The starting design is a 94-residue minibinder that rests its first two helices against a TusA-related sulfurtransferase from Alphaproteobacteria. Every structure and binding outcome described here is a computational prediction, and none has been measured.

Target sequence: MQRLNLSEFLDLRGATCPMAFVKTKLHLDQIPPGETTTVVFEQSQGNEPLVRSICSLGHIILSEKTVAASFLTDDDTVTDIPPPSDEVQLTILEIEVKT

Starting design: SLNAEELLLRAFWAIQDALDALMRRPESDPDYARYARRAKNAFENFATIGIKSELREQAGVPDGVVYLGLTQAEIKSKLRDLRADVLDLIAEIN

Predicted starting complex, target first:
């Protein structure tokens, strides 16, 4: 996993398709062909087709990693309540833009 | 009648159904490249319409006003036509 700088990639936490796809397409259109970018989204039924949809546009998925949502939390303030056992899982995609 | 958000949802999932149908065919199918190109074009058209719809919503443009080349009624019509074209593609694939 490369270091994450939230200002340098697309954070889709809280979004589902179709808008997650629309936001991804808008983001990728701003990136020159041959360059790479990182997209983060929640694993949900609404986002199940997102990777497949990006591939159908012709872009290349360089890596696809699953992490717990707590991995991206800047604040470790849950002191009195343990994390829920059903922690939200995130996908981190690295995408090579092709056109 | 359906609003733009509902039409976006229906068109998006129709395109997913087309991709699912295509994935059940071998890539050696002589029509595979043509079907894949039509599905890709549908996604690109969908995204263009979706971006315009979202930007229109954010800007609060009244329905009858042309914004980014389209009125609200034209956005809805394009989404219905796109979905119809995708359903035709699915029928050809199956």

From binder helix 1, L9 touches target P18, W13 meets target P49, and F12 sits among target C17, P18, F21 and P49. Binder Q16 hydrogen-bonds to target R52 and S53. Helix 2 lays K40, F43, F46, A47, I51 and E54 along a largely hydrophobic target surface running from L57 past F21 to M19.

The starting design is the first baseline, and the first mutant changes K to F at position 40, where the lysine lies against target L57. Predicted affinity falls. The ring only grazes L57, and a salt bridge gained between binder E44 and target K25 apparently fails to compensate.

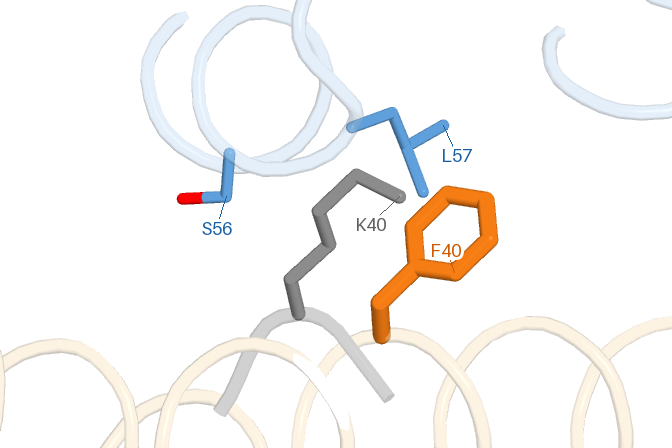
K to F at position 40 near target S56 and L57, with the old side chain gray, the new one orange and target residues blue. Throughout, dashed lines are the polar contacts of just the one model drawn; the text counts only contacts that most of the models share.

Next comes W to N at position 13, replacing the ring that covers target P49. The modelled interaction gets much weaker. No reliable binding arrangement emerges, which suggests that this baseline depends on the tryptophan or tolerates a polar replacement poorly.

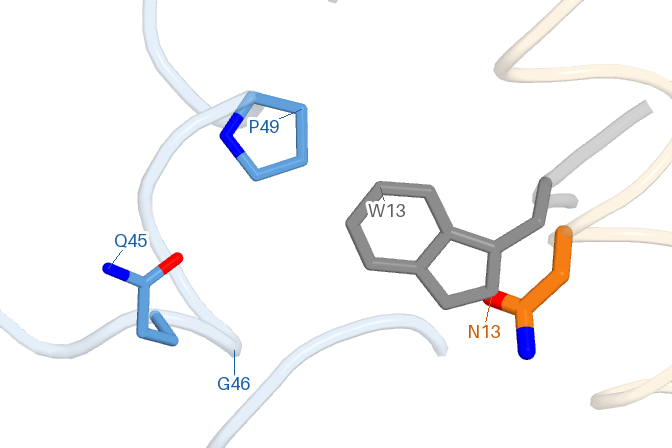
W to N at position 13, overlaid on the baseline pose with target Q45, G46 and P49.

L to Y at position 8 alters a helix 1 residue that just brushes target P18. The calculation strongly disfavors it. The binder's placement becomes uncertain, perhaps because this baseline is sensitive to changes of shape at this edge.

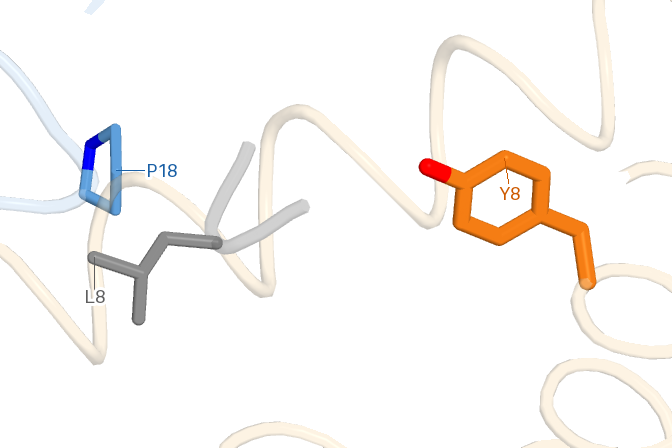
L to Y at position 8, overlaid on the baseline pose with target P18.

L to M at position 8 puts a flexible hydrophobic chain at the same glancing contact with target P18. Predicted affinity drops sharply, and no convincing complex forms. The leucine's slight contact does not explain so large an effect.

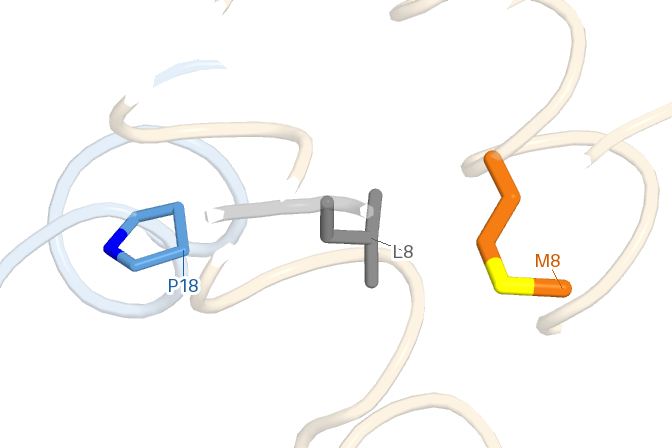
L to M at position 8, overlaid on the baseline pose with target P18.

W to H at position 13 offers target P49 a smaller, more polar ring. This is expected to hurt badly. The binder has no dependable pose, so an aromatic ring alone seems insufficient to replace tryptophan in this baseline.

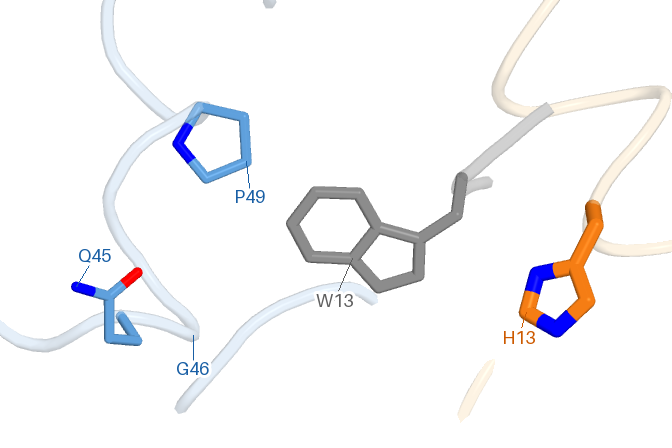
W to H at position 13, overlaid on the baseline pose with target Q45, G46 and P49.

K to N at position 40 shortens the side chain beside target L57 and removes its charge. The modelled interaction weakens greatly, leaving the docking unresolved. Lysine's long, flexible stem may supply packing that neither asparagine nor phenylalanine reproduces.

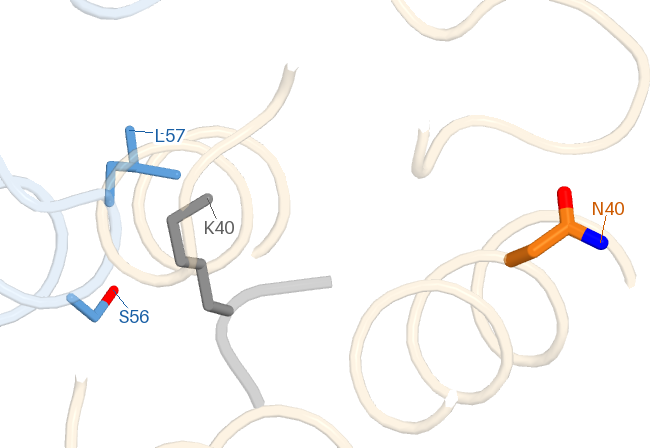
K to N at position 40, overlaid on the baseline pose with target S56 and L57.

G to A at position 50 adds a methyl group where helix 2 skims target V22. Predicted affinity falls steeply. The binder cannot be placed with confidence, possibly because the helix passes too close to admit a side chain.

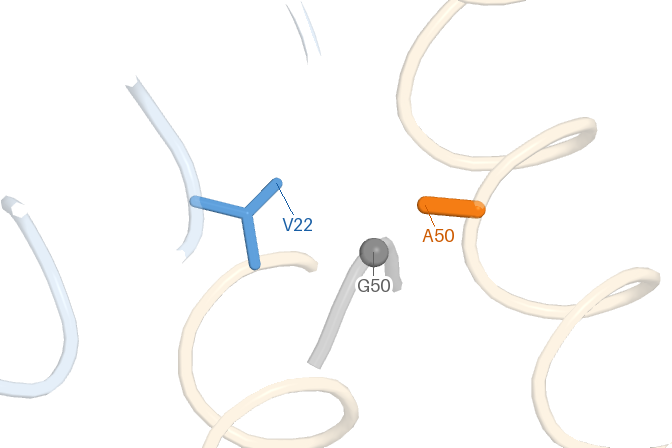
G to A at position 50, with target V22.

L to N at position 9 exchanges a hydrophobic residue on target P18 for a small amide. The modelled interaction gets much stronger, and this mutant becomes the baseline. N9 keeps the P18 contact, while binder W13 now also reaches target G46. Helix 1 may seat better, though these modest contact changes hardly account for the size of the gain.

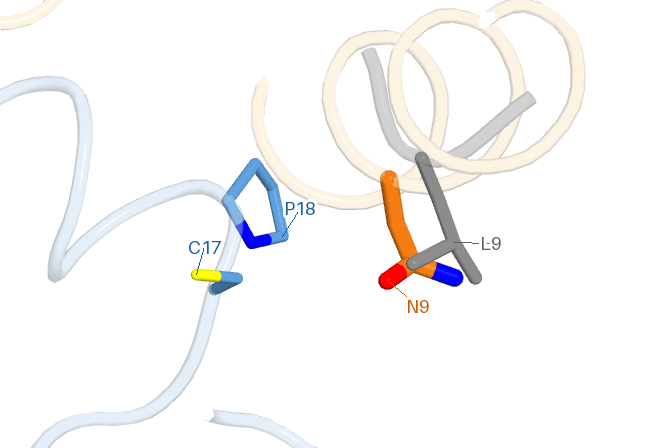
L to N at position 9, with target C17 and P18.

F to W at position 46 enlarges a helix 2 ring that rests on target F21 and V22. The substitution is heavily disfavored by the calculation. Tryptophan adds target P18, but binder F12 and A47 lose target F21, and binder F43 loses target S56. The extra bulk probably lifts its neighbors away.

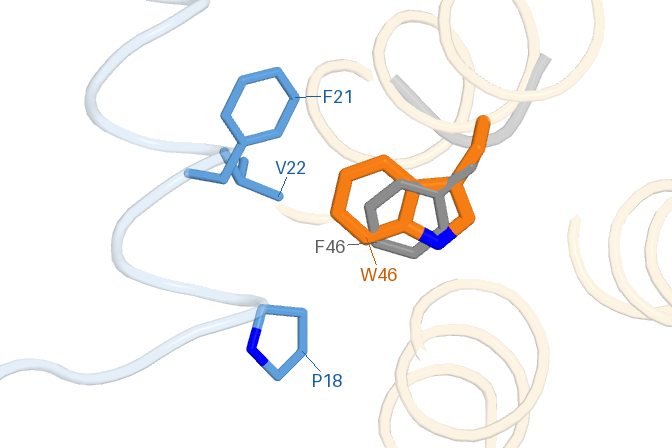
F to W at position 46, with target P18, F21 and V22.

W to A at position 13 removes the ring now spanning target G46 and P49. Predicted affinity is essentially unchanged, and the baseline keeps W13. Alanine makes no lasting contact, and binder A47 and I51 lose some packing, but binder L19, K40 and E44 pick up target S56, L57 and K25, respectively. These gains may offset the losses, or N9 may make the ring less necessary.

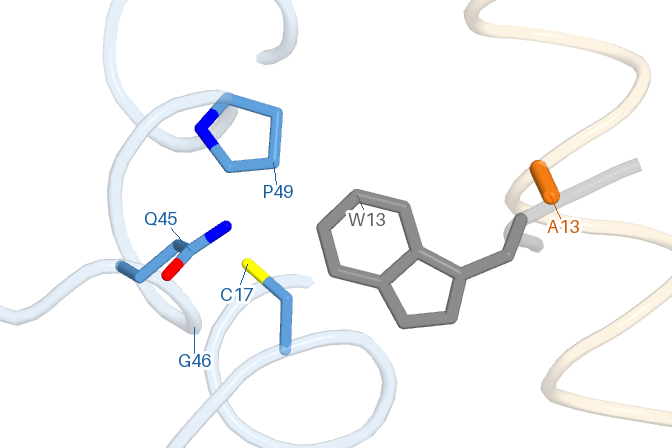
W to A at position 13, with target C17, Q45, G46 and P49.

F to E at position 46 swaps the ring on target F21 and V22 for an acid. The modelled interaction becomes far weaker. No credible pose remains, consistent with the cost of burying a charge against hydrophobic residues.

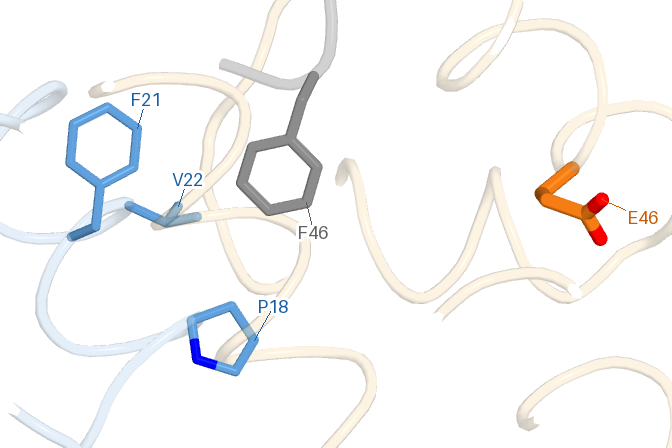
F to E at position 46, overlaid on the baseline pose with target P18, F21 and V22.

E to T at position 54 places a short, branched residue where glutamate meets target M19. This is expected to hurt considerably. Threonine still touches M19, but binder W13, A47 and I51 lose target G46, F21 and K25, respectively, suggesting a shift across the interface.

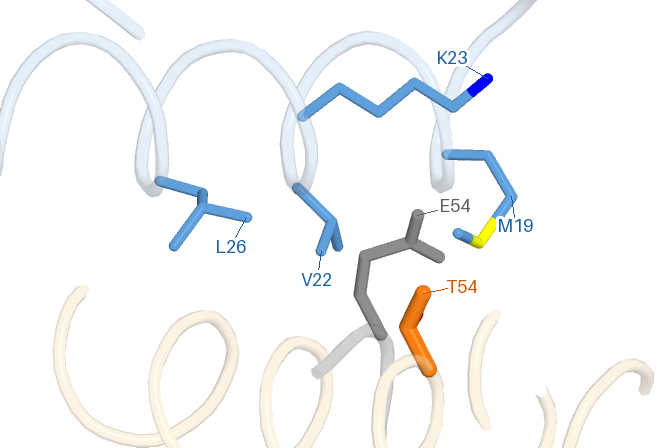
E to T at position 54, with target M19, V22, K23 and L26.

E to Y at position 54 replaces that same glutamate on target M19 with a large aromatic residue. Predicted affinity rises, and Y54 joins N9 in the baseline. The tyrosine reaches target M19, V22, K23 and L26, likely covering nonpolar surface that glutamate leaves open.

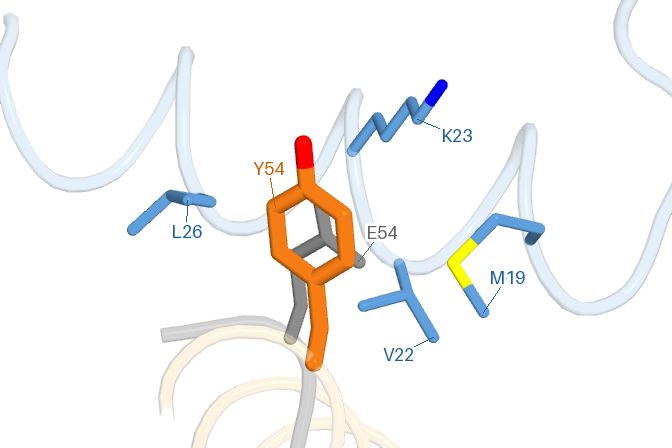
E to Y at position 54, with target M19, V22, K23 and L26.

Y to F at position 54 takes the hydroxyl off the ring covering that patch. The calculation has no clear preference, so Y54 stays. Phenylalanine retains only target M19, and binder Q16 loses its hydrogen bond to target S53. Repacking elsewhere may compensate, as binder I51 trades target L26 for F21 and V22.

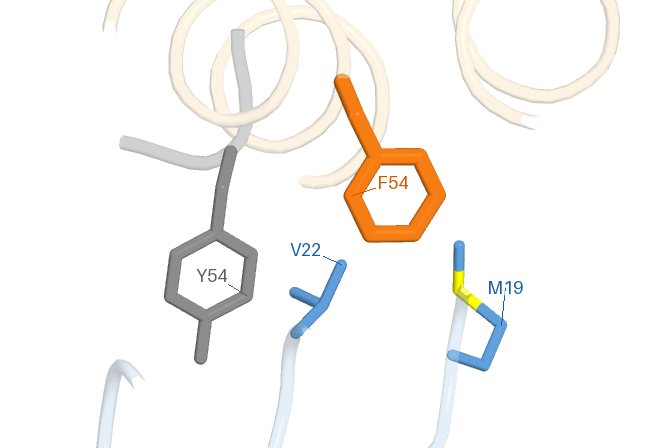
Y to F at position 54, with the baseline overlaid on the mutant's pose beside target M19 and V22.

F to L at position 43 trims a helix 2 residue that contacts target F21, S53 and S56. The calculation favors it, and L43 is carried forward. Leucine keeps F21 and S53 and exchanges S56 for L57, plausibly a better partner for an aliphatic side chain.

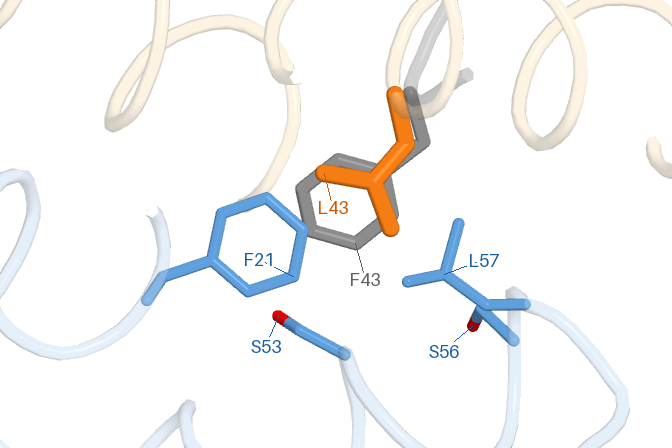
F to L at position 43, with target F21, S53, S56 and L57.

G to M at position 50 introduces a long side chain at the light contact with target V22. The modelled interaction gets much weaker. As with alanine, the binder finds no settled placement, which supports the idea that space is tight here.

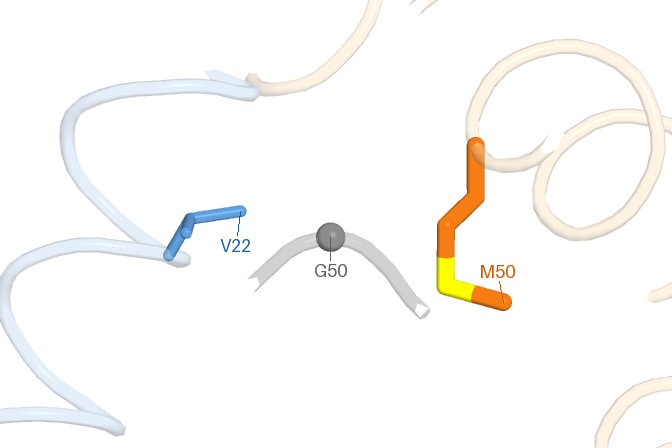
G to M at position 50, overlaid on the baseline pose with target V22.

F to L at position 12 trims the helix 1 residue that contacts target C17, P18, F21 and P49. Predicted affinity falls a long way. Leucine holds on to P18 alone, so the ring's breadth is probably needed to bridge these parts of the target.

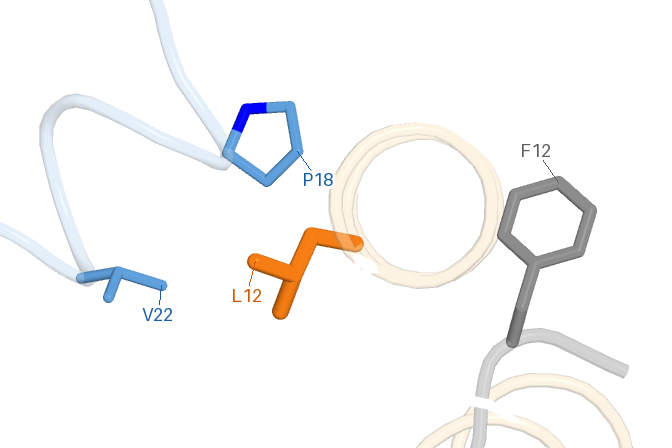
F to L at position 12, with the baseline overlaid on the mutant's pose beside target P18 and V22.

L to M at position 8 is now made in the current baseline, where the leucine grazes target P18 and M19. Predicted affinity holds about level, and L8 remains. Methionine brushes both residues and target V22. Its much milder effect here than in the starting design suggests that the improved interface better tolerates a change at its edge.

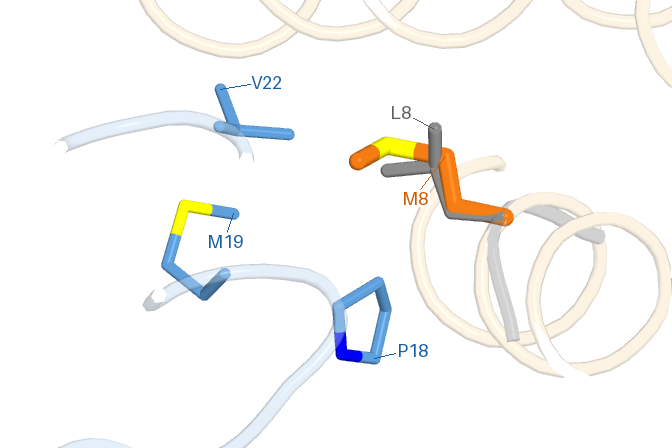
L to M at position 8, with target P18, M19 and V22.

I to E at position 51 puts an acid where isoleucine lies on target K25 and L26. The substitution is disfavored by the calculation. Glutamate keeps only L26 and sits near the negative charge of target D29, while binder Y54 loses L26. Repulsion and reduced packing likely both contribute.

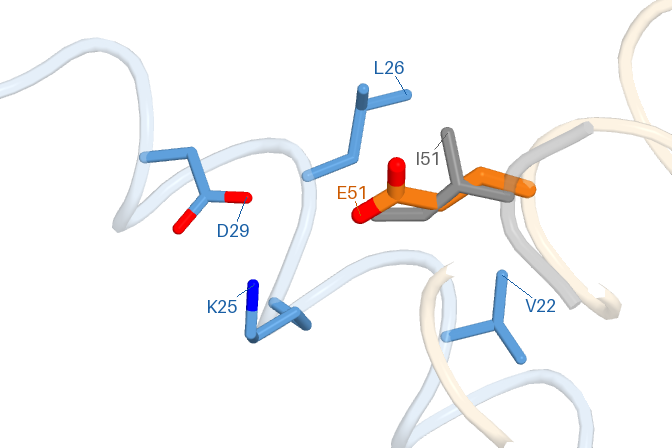
I to E at position 51, with target V22, K25, L26 and D29.

The best design overall combines L to N at position 9, F to L at position 43 and E to Y at position 54. Its modelled interaction is far stronger than the starting design's, and its interface is predicted with confidence.

Final design: SLNAEELLNRAFWAIQDALDALMRRPESDPDYARYARRAKNALENFATIGIKSYLREQAGVPDGVVYLGLTQAEIKSKLRDLRADVLDLIAEIN

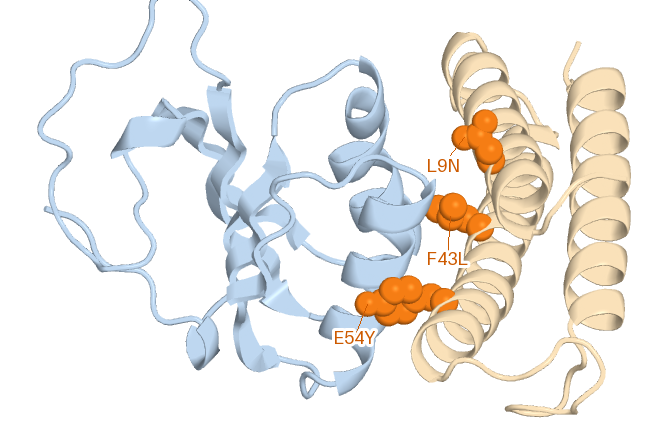
The final complex, with the target pale blue, the binder pale orange and the side chains that differ from the start as orange spheres.

The predictions favor a binder that closely covers the hydrophobic surface around target P18, F21 and V22. Phenylalanines at binder positions 12 and 46 carry this center, and leucine at 12, or tryptophan or glutamate at 46, is expected to hurt badly. On the flanks, the calculation prefers leucine at 43, reaching target L57, and an aromatic ring at 54 over target M19, with tyrosine and phenylalanine about equal. Asparagine is strongly favored over leucine at 9, for reasons the contacts leave unclear. Binder Q16 hydrogen-bonds to target R52 and S53, and binder D20 forms a salt bridge with R52, though no mutant tests either position.

The predictions also favor keeping glycine at 50, hydrophobic isoleucine at 51 rather than an acid near target D29, and, at least in the starting design, lysine at 40. Positions 8 and 13 call for caution: every substitution tried there in the starting design is heavily disfavored, whereas methionine at 8 and alanine at 13 are each about neutral in baselines carrying N9.